The starting design is a 113-residue nanobody, modelled against a ParA family protein from Cyanophyceae (the target sequence may be just one domain of it). Nothing here has been measured: every structure is computed, and every ranking is a prediction of binding.

Target: MIIAITALKGGVGKTTTAVHLAAYLQQKDQTLLIDADRNRSALIWAREEKLPFYVASQAGSTALIRKYPHIVVDTRAMPELDEFRDLAEGSDLLIIPTTPNHLDLDATLKAADQLAPSRLTTKFC

Starting nanobody: QVQLVESGGGLVQPGRSLRLSCAASGYNIAKFMMAWYRQAPGKQRELVASILFGPLTYYADSVKGRFTISRDNGKNTVYLQMNSLKPEDTAVYYCNVNGLEYWGQGTQVTVSS

Predicted starting complex, target first:
Amino acid sequence: MIIAITALKGGVGKTTTAVHLAAYLQQKDQTLLIDADRNRSALIWAREEKLPFYVASQAGSTALIRKYPHIVVDTRAMPELDEFRDLAEGSDLLIIPTTPNHLDLDATLKAADQLAPSRLTTKFC
Amino acid sequence: QVQLVESGGGLVQPGRSLRLSCAASGYNIAKFMMAWYRQAPGKQRELVASILFGPLTYYADSVKGRFTISRDNGKNTVYLQMNSLKPEDTAVYYCNVNGLEYWGQGTQVTVSS
């Protein structure tokens, strides 16, 4: 299962959402969080705190991806339109947080649990 | 079963260009990750470039600015455009998906005067 996380603007809790989702999924099966954002917020977080899941850069993740049933990708904010389409097409779930709201996160986690193998799903939080 | 076929290698002079192709079957390249690796004689295989989804590209420092990874989802094919080739780029080039342990024969690139 591959989940991509992006945002329409900065400051909406994109990286926090990615970390919490990865922690939730790790309780279910082995989870990799890929930090694909240039500011490296997820990698910095992992260096400063012990996280229950593995965090890698895009370069470091290339040989690891096949080993993890759950993959969460923390992408850059404000993607171009064709980037947005590519993220939606390439993931099982594309999450776009709009505010840092824990109630929306719970709904998002339930949708991730329900993902059968076949459909692209976009969630605004 | 995933099958990857690399092509487009050859013998070229320094400063010239080549475009490598990787045709995939049994895997939808739009789904996640494709990568190009290379292996020179007596060296370990090294990551050259990767494309994650579509917009997320990575390049090794030795090729950054000279090589471009791209994909055509309609043809299920990934490309590596190699410009300003140097003798140090001489290697067998392999494509890979999601870090699978299956490696094809690769395509030989030789940069020599």

Residues are numbered sequentially along each chain, without an antibody numbering scheme. The nanobody leans heavily on CDR2. Its Phe53 sits among the target's Ile2, Ala4, Val73, Leu87, Gly90 and Ser91, while its Ser50, Leu52, Leu56 and Tyr58 gather around the target's Gln58. From CDR1, Phe32 lies against a hydrophobic patch and Met33 meets the target's Thr62 and Ile65, with framework residues Tyr37 and Leu47 also reaching Thr62. Salt bridges join binder Lys31 to target Asp92, binder Arg71 to target Asp86, and binder Glu101 to target Arg66.

The first variant, P55A, ranks level with the starting design. Pro55 in CDR2 rests against Glu83 on a target helix, and alanine does the same. The proline ring seems to be dispensable for both that contact and the shape of the loop.

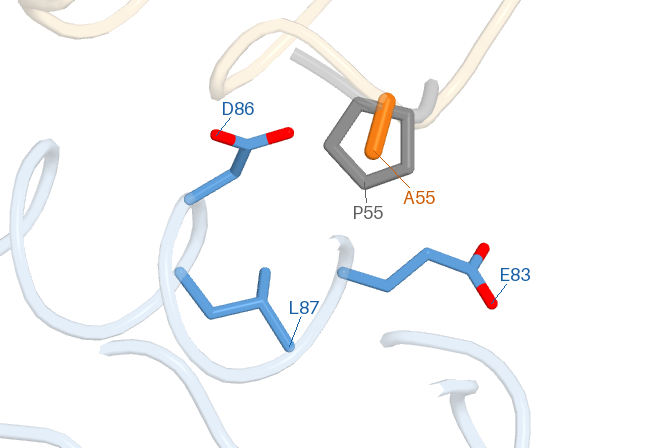
P55A beside target Glu83, Asp86 and Leu87, with the old side chain in gray, the new one in orange and the target's residues in blue. Only one of the repeated predictions is pictured each time, with dashes for its possible hydrogen bonds; the text counts only contacts that most of the models share.

P55N also leaves the ranking where it was. Asparagine keeps the contact with target Glu83 and adds a hydrogen bond to it, while the binder's Lys31 comes to touch target Gly90. The new bond may do little more than replace one that these polar groups could make with water.

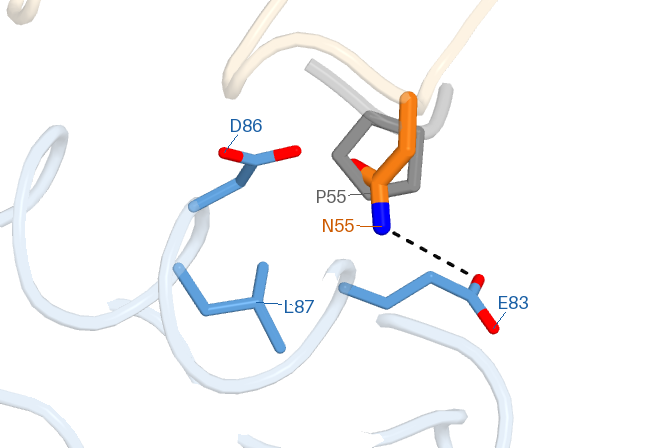
P55N with the target's Glu83, Asp86 and Leu87.

With L52A, the design ranks lower. Leu52 in CDR2 lies against the target's Gln58, and alanine hardly reaches it. Shortening the side chain probably leaves a gap in the middle of the interface.

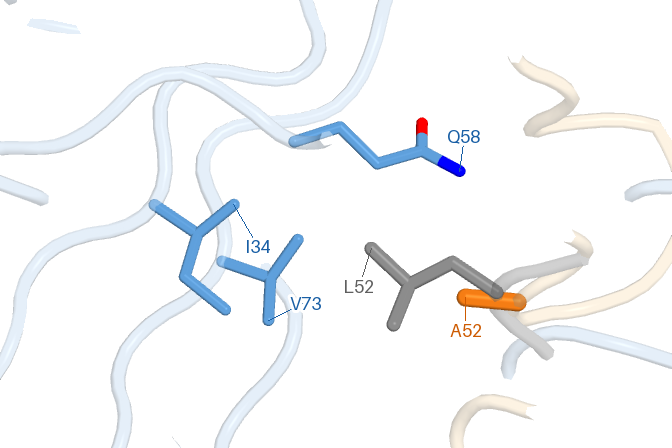
L52A among target Ile34, Gln58 and Val73.

G99R, in CDR3, makes no real difference to the rank. Glycine only grazes the target's Thr62 and Arg66, whereas arginine stretches to Ile2 and hydrogen-bonds to the backbone of Ile65 and Tyr68. The binder's Lys31 and Asn98 gain bonds to the target backbone too. But its Phe32 lets go of target Ile2, Ile65 and Ile71, so the gains and losses may cancel.

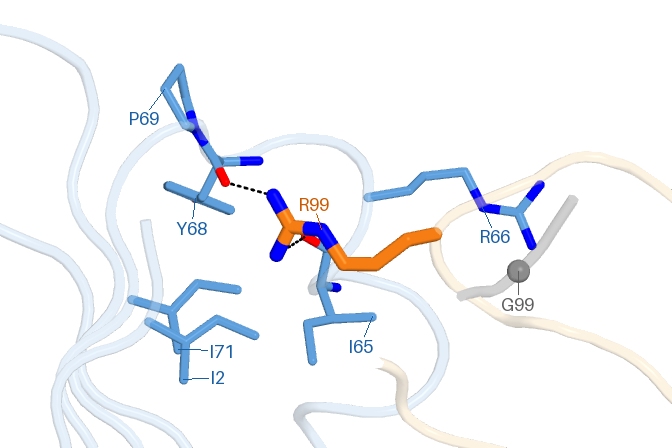
G99R near target Ile2, Ile65, Arg66 and Tyr68, with the old binder laid onto the new pose.

The next swap, Y58M, ranks lower than the start. Both tyrosine and methionine at this CDR2 position touch the target's Gln58 and Ala59, so the contacts alone don't explain the drop. A flat, rigid ring may cover that helix surface better than a flexible chain.

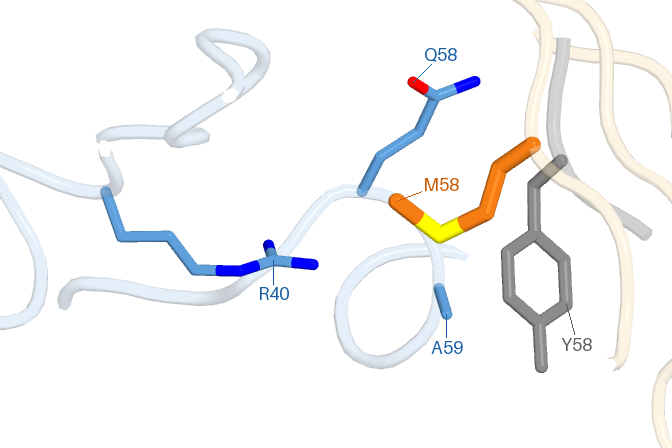
Y58M with target Arg40, Gln58 and Ala59.

S50K+G54S ranks far lower. In the starting design, Ser50 hydrogen-bonds to the target's Gln58 and Gly54 just brushes its Asp86. The variant has no reliable placement on the target, leaving no new contacts to read. Lysine could crowd the interface or serine could strain the CDR2 turn, and this pair alone cannot separate the two.

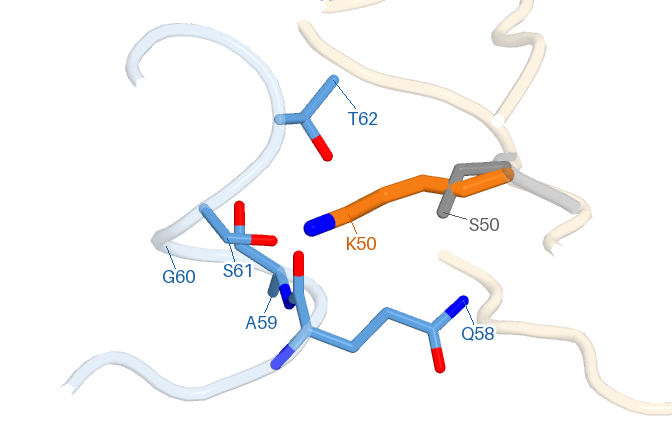
S50K near target Gln58, Ala59 and Thr62, with the variant laid onto the earlier design's pose.

F32R+L56K falls far down the ranking as well. Phe32 had been lying against the target's Ile2, Ile65, Ile71 and Val73. Leu56 had been touching its Ala36 and Thr75 and making a backbone hydrogen bond to its Gln58. After the swaps, the model finds no convincing complex. Both put a positive charge where a greasy side chain was, which is plausibly costly, though the blame can't be assigned to either.

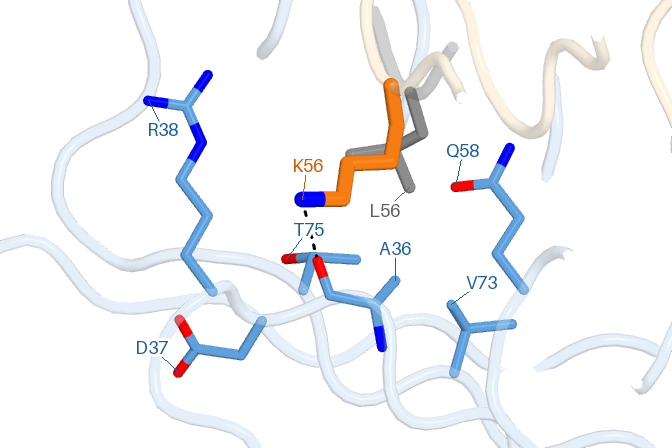
L56K with target Ala36, Gln58, Val73 and Thr75.

L52D ranks far lower, too. The leucine's contact with target Gln58 gives way to a complex too uncertain to interpret. Alanine at this position cost less, which suggests that losing bulk is only part of the problem. Aspartate also brings a charge, and that is expensive to strip of water in a closely fitted interface.

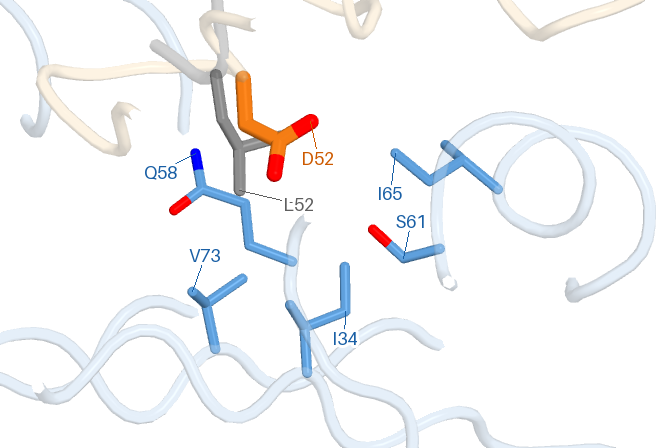
L52D among target Ile34, Gln58, Ile65 and Val73.

For N98D+L100W, the ranking holds steady. Both positions are in CDR3, at the fringe of the interface. Residue 98 skims the target's Ile65 and Arg66 before and after, and tryptophan at 100 engages Arg66 no more than leucine did. The starting design remains the best so far.

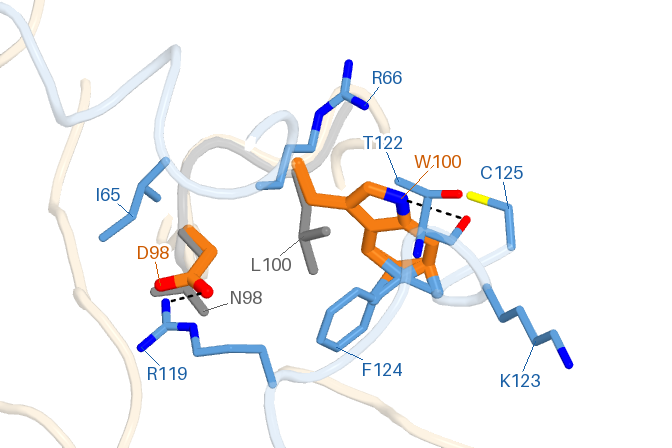
N98D+L100W with target Ile65, Arg66, Arg119 and Phe124.

S50L ranks far below the start. Serine's hydrogen bond to target Gln58 is no longer possible, and the variant can't be placed with any confidence. Leucine is uncharged, so the likely trouble is its size, its lack of a hydroxyl, or both.

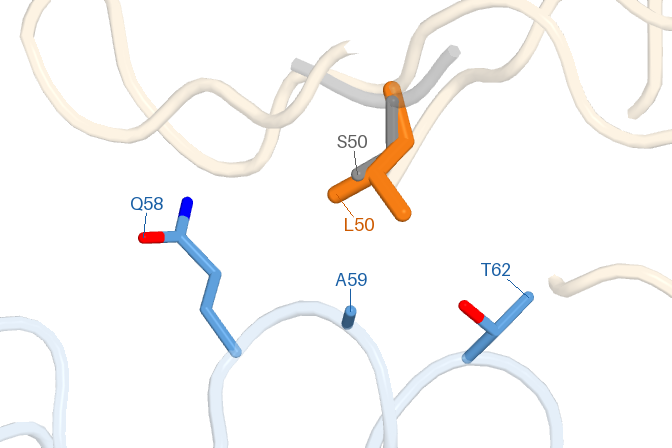
S50L beside target Gln58, Ala59 and Thr62.

On its own, S50K also ranks far lower. Again a trustworthy complex disappears along with the serine that bonded to target Gln58. This swap is therefore enough to produce a fall like that of the earlier pair, and G54S remains unjudged. With both leucine and lysine faring so poorly, position 50 looks like a tight spot suited to a small polar residue.

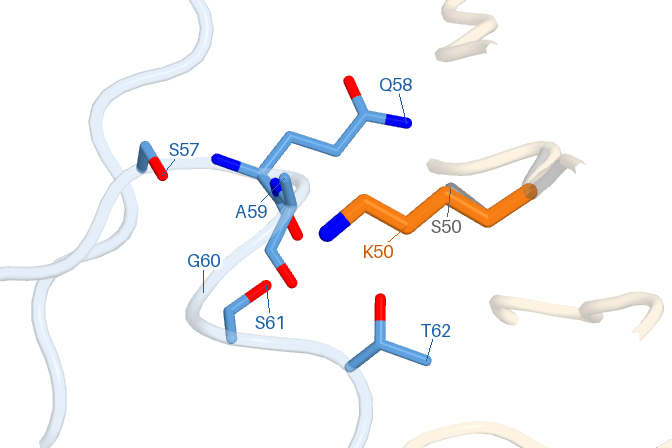
S50K near target Ser57, Gln58 and Thr62, with the variant laid onto the earlier design's pose.

P55H ranks higher and becomes the best design so far. Where proline touched only the target's Glu83, histidine also lies against Asp86 and Leu87 and hydrogen-bonds to Asp86. Nearby, binder Leu52 picks up target Val73, Phe53 picks up Asp86 and Lys31 picks up Gly90, although binder Phe32 loses Ile2, Ile65 and Ile71. Since alanine and asparagine made no difference here, the advantage probably comes from a larger ring that spans more of the helix while staying polar enough for its acidic residues.

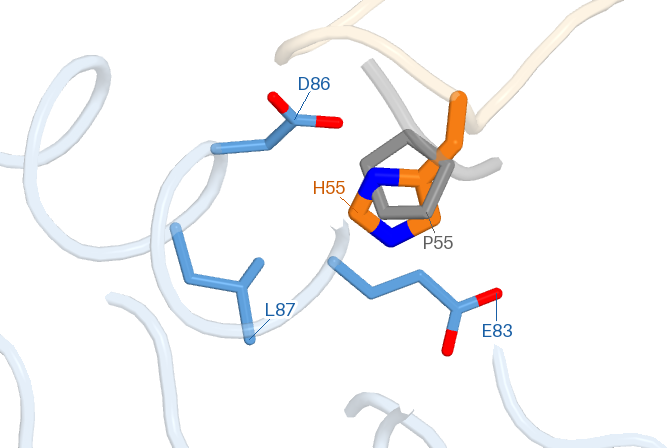
P55H against target Glu83, Asp86 and Leu87.

Adding Y27I to the His55 design leaves its rank about the same. Neither residue at this CDR1 position holds a lasting contact with the target. Elsewhere, binder Lys31 trades its salt bridge with target Asp92 for a hydrogen bond to the backbone of Glu89, and binder Asn98 bonds to the backbone of target Thr62. The swap is not kept.

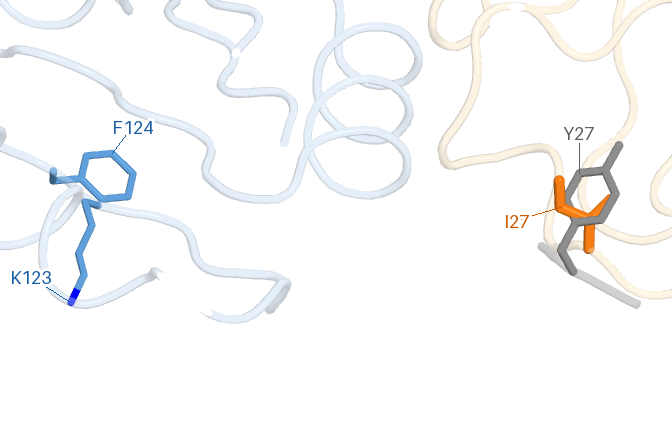
Y27I with the target's Lys123 and Phe124.

L52P+N98F ranks far lower than the His55 design. In that design, Leu52 nestles against the target's Ile2 and Val73, while Asn98 only skirts its Ile65 and Arg66. The variant yields no dependable binding geometry. Proline is a natural suspect, since it restricts the backbone and the other replacements of Leu52 did badly, but the phenylalanine may contribute.

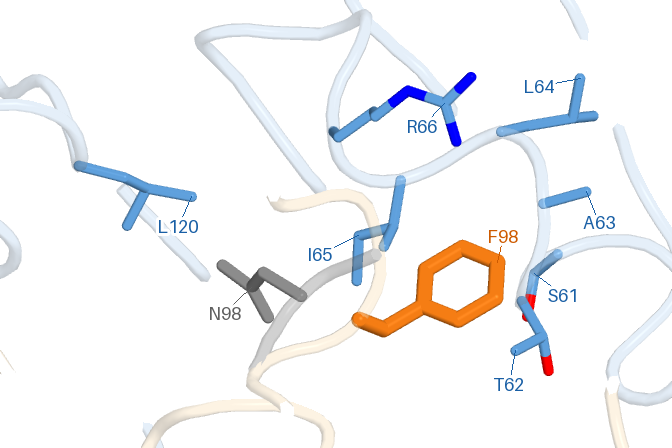
N98F near target Thr62, Ile65 and Arg66, with the variant laid onto the earlier design's pose.

N98S+L100Y ranks neither higher nor lower. Serine stays as loosely associated with target Ile65 and Arg66 as asparagine was, and tyrosine makes less contact with Arg66 than leucine does in the His55 design. Once again, an aromatic ring at 100 finds little to hold.

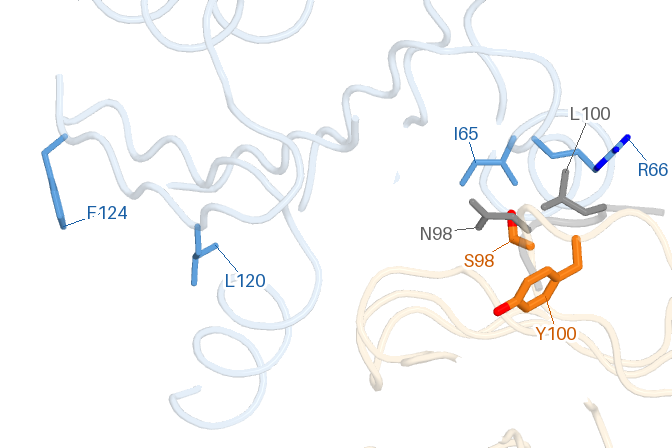
N98S+L100Y with target Ile65, Arg66, Leu120 and Phe124.

The rank is likewise unmoved by F32V+T57P. Phe32 has no stable target contact in the His55 design and valine makes none either, which may be why shrinking it is tolerated. In CDR2, proline at 57 makes a backbone hydrogen bond to the target's Gln58, which threonine scarcely met, but the neighbouring Leu56 loses touch with target Ala36. Neither swap is carried forward.

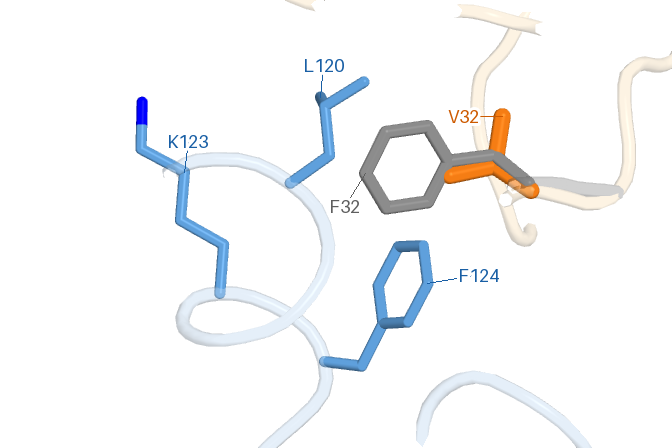
F32V with target Leu120, Lys123 and Phe124.

N98D alone ranks higher, giving a new best design so far that carries P55H+N98D. The contacts don't account for it: aspartate sits as lightly on target Ile65 and Arg66 as asparagine did, and binder Gly99 loses a backbone hydrogen bond to Arg66. A loose attraction between the new negative charge and that arginine is possible. The same swap brought no gain alongside L100W in the starting design, so its benefit may depend on context.

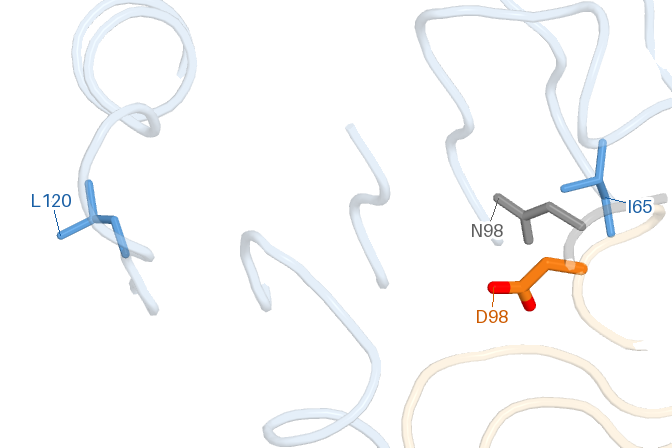
N98D with the target's Ile65 and Leu120.

Built on that design, L56I+T57Y ranks higher, and both swaps are kept. Isoleucine retains leucine's contact with target Thr75 and its backbone hydrogen bond to Gln58, and adds contact with Ala36. Tyrosine at 57, like threonine, hardly meets Gln58. The binder's Phe53 also gains target Thr75 while giving up Asp86. A snugger fit of the branched isoleucine is a reasonable guess, but neither swap is tested alone.

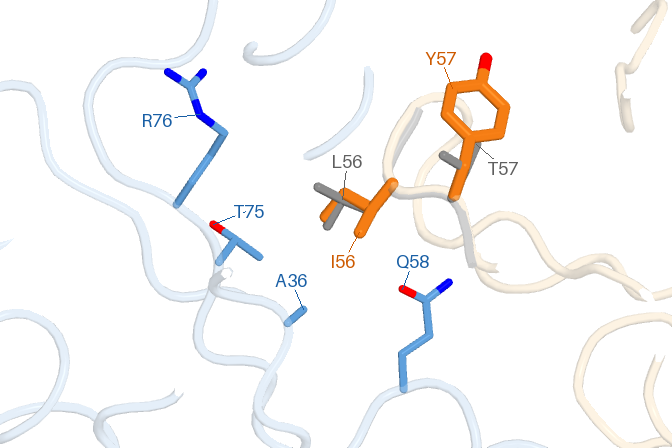
L56I+T57Y beside target Ala36, Gln58, Thr75 and Arg76.

That last variant is the best overall. It carries P55H+L56I+T57Y+N98D and ranks far higher than the start, with a confidently predicted interface.

Final nanobody: QVQLVESGGGLVQPGRSLRLSCAASGYNIAKFMMAWYRQAPGKQRELVASILFGHIYYYADSVKGRFTISRDNGKNTVYLQMNSLKPEDTAVYYCNVDGLEYWGQGTQVTVSS

In the final model, the binder's Phe32 is back against target Ile2, Ile65, Ile71 and Val73. His55 still touches target Glu83 and Leu87, but its hydrogen bond to Asp86 is absent, so that bond looks less dependable than the ring's fit.

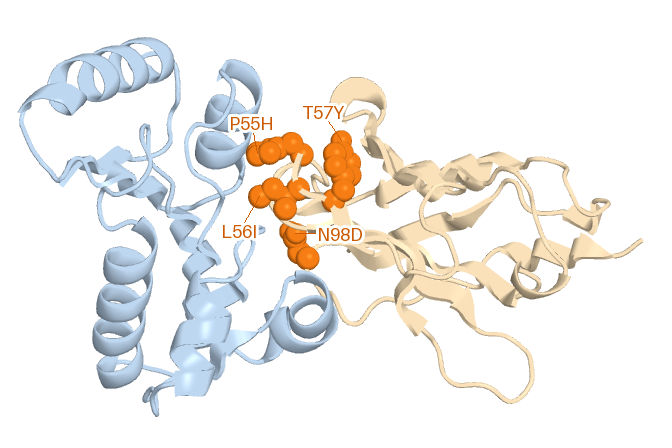
The whole final complex, with the target in pale blue, the binder in pale orange and the side chains that differ from the start as orange spheres.

For this target, the predictions favor a binder whose CDR2 fits closely around Gln58 and reaches the hydrophobic surface beside it. On the binder, that means a small hydrogen-bonding serine at 50, a full-sized leucine at 52, a branched hydrophobic residue at 56 and tyrosine at 58, with histidine at 55 lying along the target helix from Glu83 to Leu87. Binder Phe53 fills the patch around target Ile2, Val73 and Leu87, Met33 covers Thr62 and Ile65, and Arg71 and Glu101 pair with target Asp86 and Arg66, though none of these binder residues is varied here. Aspartate at binder position 98 is favored in the His55 design, for uncertain reasons.

The predictions argue against bulk at binder position 50, a small or charged residue at 52, methionine at 58, and positive charges placed together at 32 and 56. Extra hydrogen bonds and larger side chains along the CDR3 edge bring no evident gain in themselves. The modelled interface does best when the residues around the target's Gln58 keep their character and the fit is refined next to them.